# Tuning an antibody against the ribosomal silencing factor RsfS

RsfS is a small bacterial protein that dampens translation by keeping the two ribosomal subunits apart. The target here was an RsfS sequence from Gammaproteobacteria, possibly a single domain of the protein.

Target: MKSIEPLNICIQALNDLKAQNLLTLDISKSSNFSDWFVIATATSDRHAKAIASNVVEELKNNNVEIIGVEGKEESEWILIDSGEVVINIMLDETRSFYDLESLWGAEMSSSISSDEI

The binder was an antibody Fv, made of heavy chain (HC) and light chain (LC) variable domains.

Starting design: VH: EVQLQQPGPVLVKPGASVRMSCKASGYTIRGYTMNWVKQSHGKSLEWIGIIFFGISGAKYNQKFKGKATLTVDTSSSTAYMELNSLTSEDSAVYYCTRQDFKYAAPLRLAYWGQGTSVTVSS VL: DVVLTQTPLSLPVNIGDQASISCKSTKSLVSSRGKNLLDWYLQKPGQSPQLLIYLASNRASGVPDRFSGSGSGTDFTLKISRVEAEDLGVYYCFQTGSGITFGSGTKLEIK

This is the structural model for those sequences.
Amino acid sequence: MKSIEPLNICIQALNDLKAQNLLTLDISKSSNFSDWFVIATATSDRHAKAIASNVVEELKNNNVEIIGVEGKEESEWILIDSGEVVINIMLDETRSFYDLESLWGAEMSSSISSDEI
Amino acid sequence: EVQLQQPGPVLVKPGASVRMSCKASGYTIRGYTMNWVKQSHGKSLEWIGIIFFGISGAKYNQKFKGKATLTVDTSSSTAYMELNSLTSEDSAVYYCTRQDFKYAAPLRLAYWGQGTSVTVSS
Amino acid sequence: DVVLTQTPLSLPVNIGDQASISCKSTKSLVSSRGKNLLDWYLQKPGQSPQLLIYLASNRASGVPDRFSGSGSGTDFTLKISRVEAEDLGVYYCFQTGSGITFGSGTKLEIK
């Protein structure tokens, strides 16, 4: 099986269902277990669940192990742990409450929202 | 089963620092959070701050900035809080606590450690 | 700078009584999605706090149906329909609508 990286699978699955404001953080230097921390915004609970289901399905179809999924029911924050990549699908109000972007170190993805870095 | 284990009581002298642990088990912690809460004798609960395991970043209640430092060690599934420059006002029980994602809004604190009692005494 | 005012501070009861605890906020706790960001916790003697009610009216897993929460905006109530010995302890409201604040607590105790 050639060169399908778990990160690229996740990003494509997020984009296919029009997840918003994708942010990809390289955490390989601060984490012993994962290389990527991905944050995406959903517009509703239903949209968040649909995105999460698609990400899980695409990871499974590409033989990427899913270690855990949290918050799928009525959570405003759905967490998908796929080992190398940790995916966070959040409603906008919840994402703003935690403001994870302000805690990020040196590297930011080019998909930053209209508010500049 | 989610469990948060905290050390037993500690006695420390004024002006010293103390570092307490919160060892998590029963879940994979790398994308999760840990919160810390202070309970002074005869007083209400106070939220101290939150740390995010994935990015090792912390946010603090303004009251505790400069007093508390939150850190994590993901390889040991352990969160830490250090309190510096201890005074008698820091004598309290300190809890680590975590949200449960199945409850819809932020900071629904469903999982609690048993607490670490800190006594600052000369 | 939200203040949560709980009344009463102490509530003596007999087993089997109904109990009612008030929590009032200096600011509305309604989120942009219309949810009341107010929870209730119970701390039994010698134990850690436990989540009872989230988002004003929803019981957490394993919480008996004799506990009910109601209210919206700035005024919230926790009711216990028939107090049992295991319900004794201190009740705290908790808000995340504007900052993060616990109420002062209400001690439920035997007369």

The site on the target combined a helical stretch bearing F97, Y98, L100 and L103 with strands bearing F37, W77 and L79. Acidic residues, including E70, E76, D81 and E93, were scattered around these hydrophobic surfaces.

All structures and binding effects were predicted computationally, not measured. Each variant was built on, and compared with, the best design so far, called the template. Numbering runs sequentially along each chain, without an antibody numbering scheme.

## HC A104T

HC A104, in CDR-H3, rested against target E74. The bottom line on A104T was much poorer predicted binding.

The variant could not be placed reliably on the target. Threonine branches close to the backbone, so it may have crowded a spot that suited alanine's methyl group.

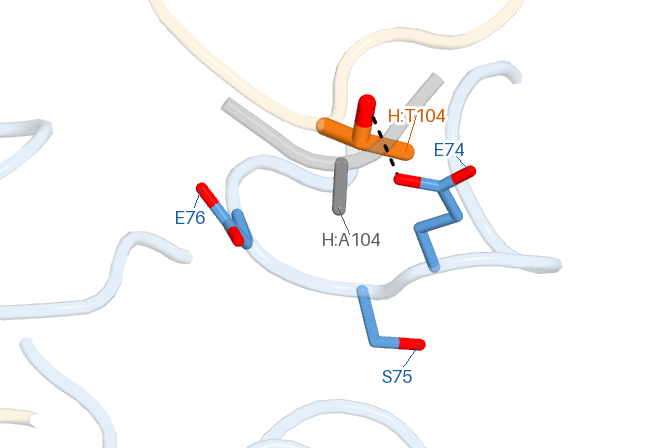
HC A104T near target E74, S75 and E76, with the old side chain in gray, the new one in orange and target residues in blue. Dashes in these pictures mark polar contacts in a single prediction; the text goes by what most predictions agree on, which may be fewer bonds.

## HC F101Y and L107Y

Both positions lay in CDR-H3. HC F101 contacted target E70, W77 and L79 and made a backbone hydrogen bond to S75. HC L107 touched target F97 and made a backbone hydrogen bond to Y98. Versus the template, the double variant was predicted to bind far worse.

No dependable complex emerged. An added hydroxyl at 101 or a bulkier ring at 107 could have been hard to accommodate, but their effects could not be separated.

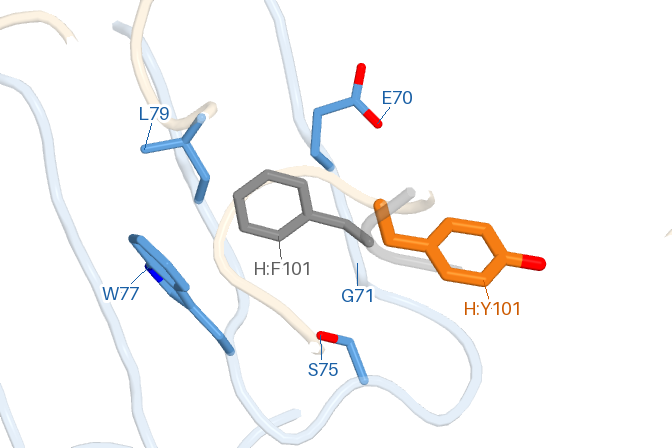
HC F101Y, overlaid on the template's pose, with target E70, W77 and L79.

## HC P106I

HC P106, also in CDR-H3, nestled against target T94, F97 and Y98. Given P106I, the binder was expected to hold the target much less well.

Its position on the target became uncertain. Isoleucine is hydrophobic too, but lacks the ring that restrains proline's backbone, and that restraint may have shaped the loop.

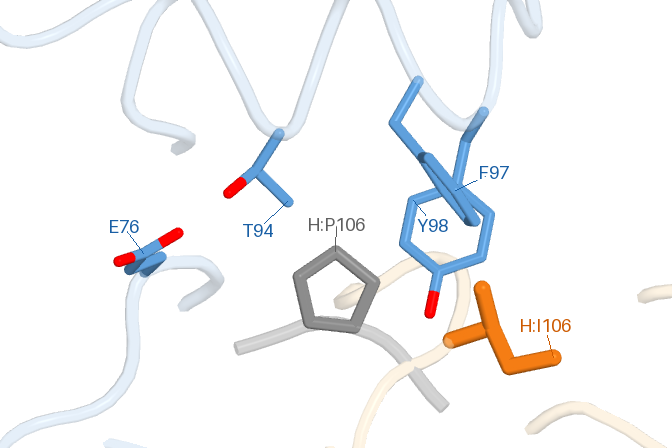
HC P106I, overlaid on the template's pose, with target T94, F97 and Y98.

## HC T33K and LC I100H

HC T33 in CDR-H1 touched target W77, while LC I100 in CDR-L3 touched target F97. Together, T33K and I100H sharply worsened predicted binding.

The modelling gave no trustworthy arrangement. Both substitutions put larger, more polar groups beside aromatic rings, and either could have been responsible.

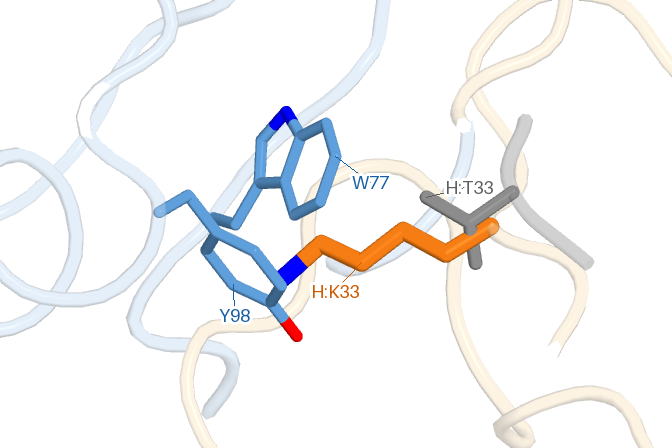
HC T33K, overlaid on the template's pose, with target W77 and Y98.

## HC R30Q and P106W

HC R30 in CDR-H1 lay against target F33 and formed a salt bridge with D81. HC P106 sat against target T94, F97 and Y98. Following R30Q and P106W, predicted binding was greatly reduced.

There was no reliable pose to inspect. Glutamine cannot form a salt bridge, and tryptophan replaces a compact ring with a bulky side chain, so both were plausible causes.

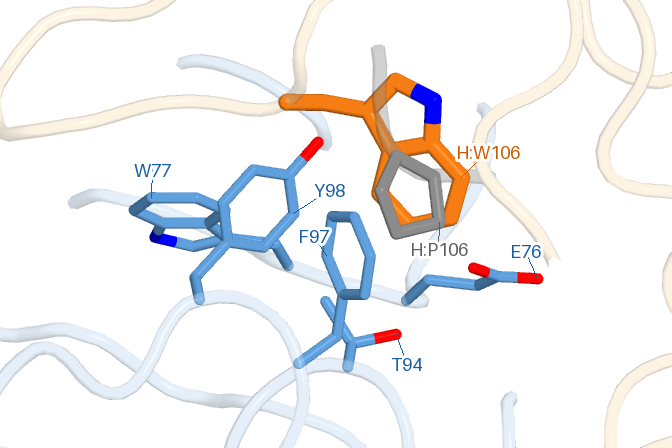
HC P106W beside target T94, F97 and Y98.

## HC F101S

This substitution replaced the ring of HC F101, which spanned target E70, W77 and L79, with a small polar group. The verdict on F101S was far poorer computed binding.

The binder found no well-defined placement. Serine probably left too much of this surface uncovered, suggesting that the ring mattered as well as the backbone hydrogen bond.

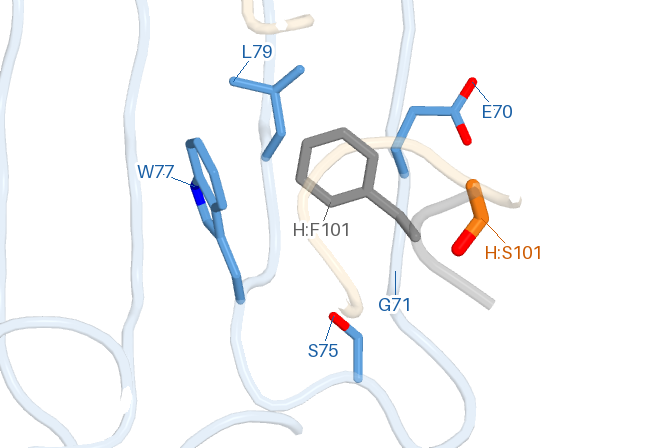
HC F101S, overlaid on the template's pose, with target E70, W77 and L79.

## HC Q99W and LC S32K

HC Q99 in CDR-H3 touched target W77 and hydrogen-bonded to Y98. LC S32 in CDR-L1 hydrogen-bonded to target E93 through both backbone and side chain. Against the template, this pair was modelled as binding much worse.

HC W99 still touched target W77 but lost the bond to Y98, and LC K32 kept only its backbone bond to E93. LC R33 also lost its salt bridge with target E76. The missing polar interactions probably outweighed new contacts made by HC I55 and F101. Placing a lysine near a glutamate had not produced a salt bridge.

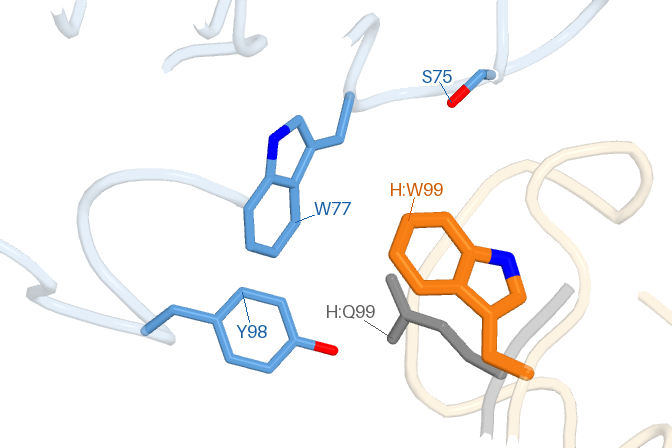
HC Q99W with target S75, W77 and Y98.

## HC G54I

HC G54 in CDR-H2 only grazed target I27, S30 and F37. With G54I, the binder was expected to bind better, and this variant became the template.

HC I54 settled against target I27 and F37, apparently filling hydrophobic space that glycine had left empty. HC R30 gained a hydrogen bond to the backbone of target G83 and HC F101 reached G71, although HC I55 lost touch with L100.

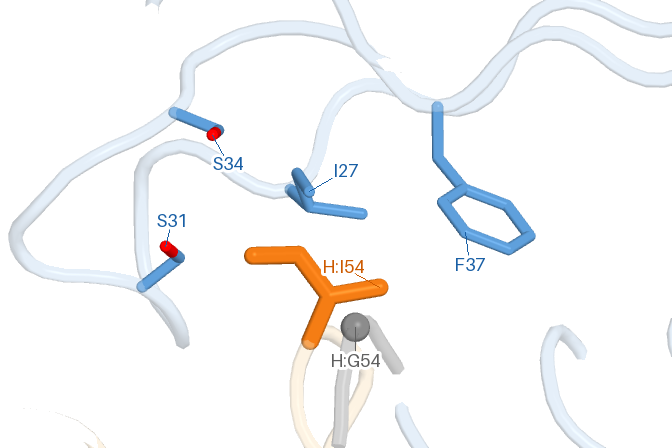
HC G54I with target I27, S31, S34 and F37.

## HC P106V

In the new template, HC P106 contacted target F97 and Y98. Valine, though similar in size, worsened predicted binding markedly.

HC V106 touched the same aromatics, while HC K59 lost contact with target D99. These contacts hardly explained so large a drop. As with isoleucine, losing proline's backbone restraint was a reasonable suspect.

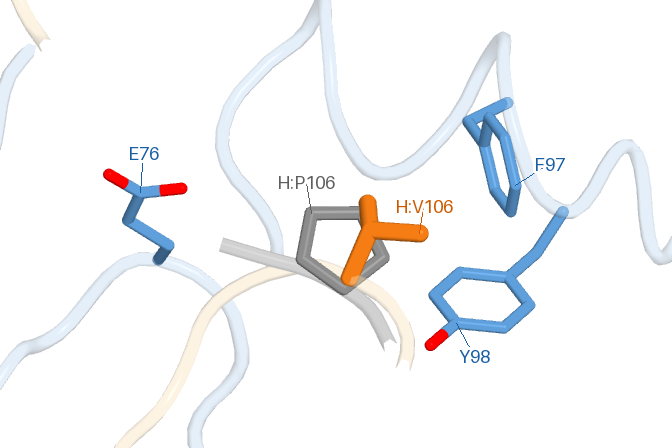
HC P106V with target E76, F97 and Y98.

## HC L107V

HC L107 lay against target F97 and Y98, with its backbone hydrogen-bonded to Y98. After L107V, computed binding was much weaker.

Valine kept both side-chain contacts but lost the hydrogen bond, and a new contact between HC I54 and target F33 did not compensate. Leucine's particular shape may have held the backbone at the right distance, which would also fit the earlier tyrosine variant.

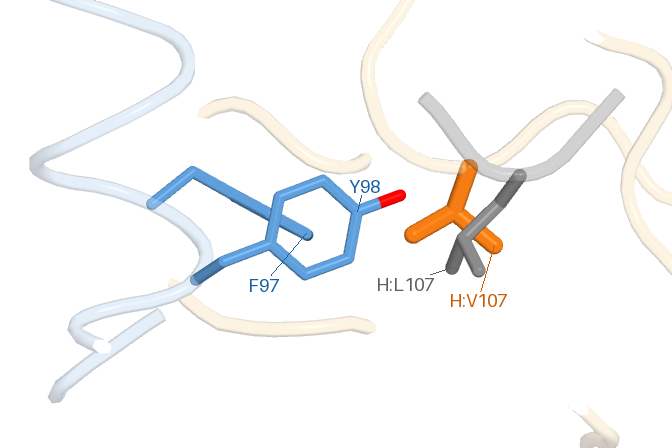
HC L107V with target F97 and Y98.

## HC T33P and A105G

HC T33 now only brushed target W77, and HC A105 in CDR-H3 made marginal contact with target E76. The net result of T33P and A105G was improved predicted binding, so both entered the template.

HC G105 made a backbone hydrogen bond to target E76, while HC P33 had no consistent target contact. Elsewhere, HC I55 took over target I27 from I54, HC F101 left L79, and LC R33 traded its D45 salt bridge for contact with E93. Glycine may have let the backbone approach, and proline may have stiffened CDR-H1, but neither was tested alone.

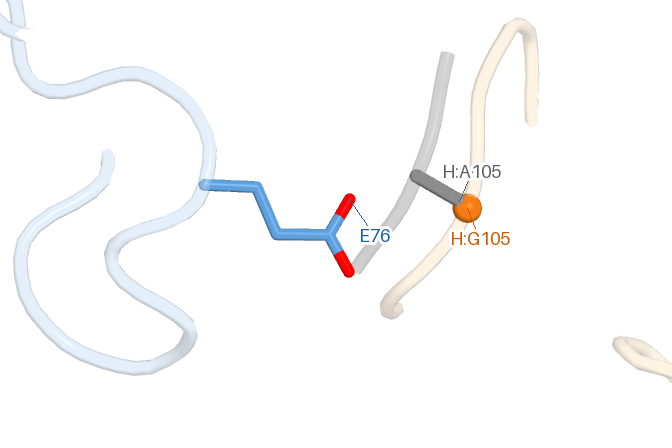
HC A105G beside target E76.

## HC A58G and F101I

HC A58 in CDR-H2 skimmed target L103, and HC F101 covered target E70, G71 and W77. Compared with the template, this variant was predicted to bind worse.

HC G58 remained marginal. HC I101 kept target E70 and G71 but no longer reached W77. Losing the aromatic contact was a likely cause, consistent with the serine variant, though A58G may have contributed.

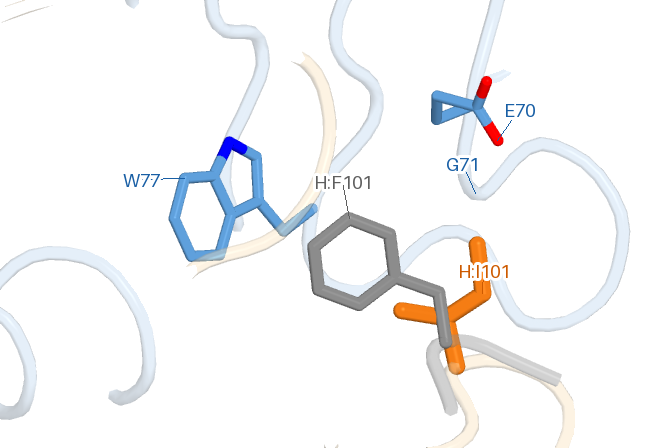
HC F101I with target E70, G71 and W77.

## HC G105L and P106H

The backbone of HC G105 was bonded to target E76, and HC P106 touched target F97 and Y98. With G105L and P106H, the binder was expected to bind less well.

HC L105 leaned on target E76 without the hydrogen bond, and HC H106 kept only F97. LC R33 gained a salt bridge with target E76 and HC I54 regained I27, but these were not enough. Replacing glycine and proline together plausibly altered the loop's turn.

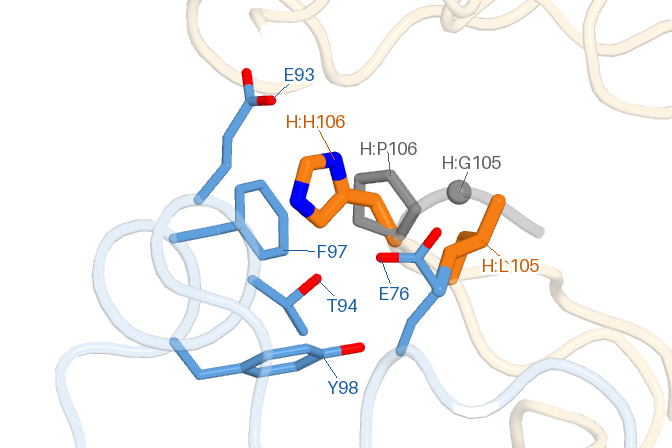
HC G105L and P106H with target E76, F97 and Y98.

## HC Y32I and D100N

HC Y32 in CDR-H1 touched and hydrogen-bonded to target E70. HC D100 in CDR-H3 had no lasting target contact. Following Y32I and D100N, predicted binding was enhanced, and both were carried forward.

HC I32 still touched target E70, without the hydrogen bond, and HC N100 made no persistent contact. HC I29 gained contacts with target G68, V69 and E70, while HC I55 lost I27 and LC R33 lost E93. The smaller residue at 32 may have let CDR-H1 settle closer, and removing a negative charge may have suited this acidic target. The credit could not be divided.

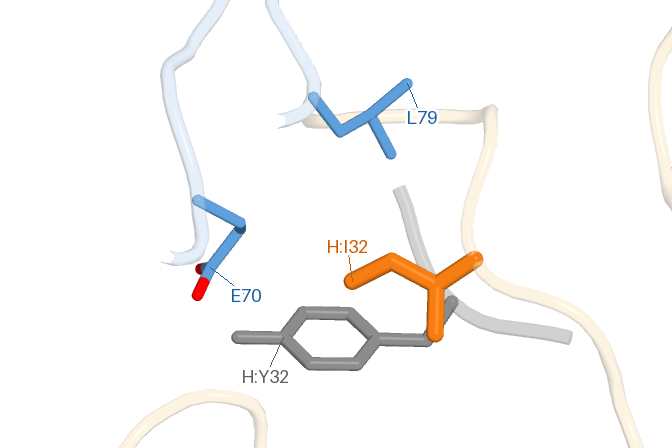
HC Y32I with target E70 and L79.

## HC I32R and I55Y

HC I32 touched target E70, and HC I55 in CDR-H2 sat against target F37 and L103. The combination of I32R and I55Y greatly worsened modelled binding.

HC R32 formed a salt bridge with target E70, touched L79 and hydrogen-bonded to the backbones of E70 and W77. HC Y55 added target W104 to its contacts. However, HC I29 and R30 lost a contact and a backbone hydrogen bond, respectively, with target D81, and HC F101 lost G71. The larger side chains may have displaced their neighbors, but the contacts did not fully explain the drop.

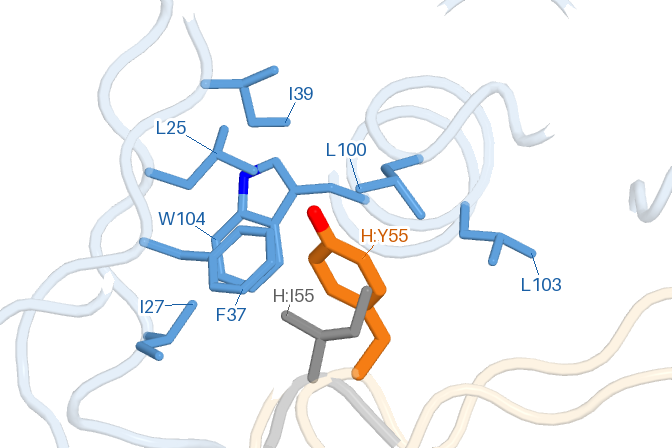
HC I55Y with target F37, L103 and W104.

## HC I54R

HC I54 now contacted target F37 and V86. The bottom line on I54R was essentially unchanged predicted binding, so the template kept isoleucine.

The binder shifted its pose. HC R54 formed salt bridges with target D35 and D81, hydrogen-bonded to the backbone of G83 and still touched V86. HC R30 lost its hydrogen bond to target S34, and LC S32 lost its side-chain bond to E93. Gains and losses apparently balanced.

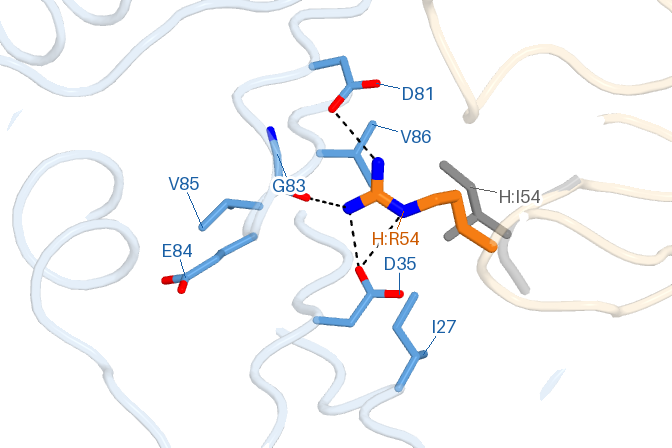
HC I54R with target D35, D81, G83 and V86.

## The final design

The best design carried HC Y32I, T33P, G54I, D100N and A105G, with the LC unchanged. Its interface was modelled with confidence, and it was predicted to bind far better than the starting design.

Final design: VH: EVQLQQPGPVLVKPGASVRMSCKASGYTIRGIPMNWVKQSHGKSLEWIGIIFFIISGAKYNQKFKGKATLTVDTSSSTAYMELNSLTSEDSAVYYCTRQNFKYAGPLRLAYWGQGTSVTVSS VL: DVVLTQTPLSLPVNIGDQASISCKSTKSLVSSRGKNLLDWYLQKPGQSPQLLIYLASNRASGVPDRFSGSGSGTDFTLKISRVEAEDLGVYYCFQTGSGITFGSGTKLEIK

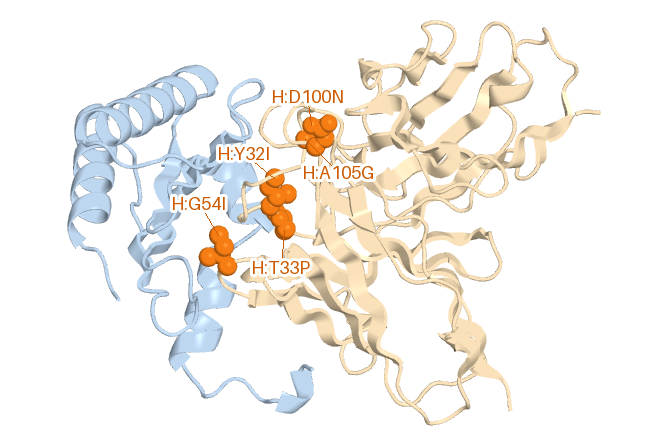
The final complex, with the target in pale blue, the binder in pale orange and side chains that differ from the start as orange spheres.

## What this target wants from a binder

The predictions favored a precisely shaped CDR-H3 against target W77, F97 and Y98. That meant phenylalanine at HC 101, alanine at 104, proline at 106 and leucine at 107. Even modest substitutions at the last three were costly. Glycine at HC 105, favored alongside proline at 33, offered a backbone hydrogen bond to target E76.

In CDR-H2, the predictions favored a substantial side chain at HC 54. Isoleucine reached the hydrophobic surface around target F37, and arginine did about as well while reaching nearby aspartates. HC F52 and I55 covered the adjoining patch around target L103. In CDR-H1, isoleucine at HC 32 was favored together with neutral asparagine at HC 100 in CDR-H3.

The best model also retained polar links from HC R30 to target D81, HC Q99 to Y98, LC S32 to E93, and LC R33 to D45 and E76, though none was tested in isolation. The predictions argued against disturbing these links, giving up CDR-H3's backbone hydrogen bonds, or assuming that extra bulk and positive charge would help simply because the site is aromatic and acidic.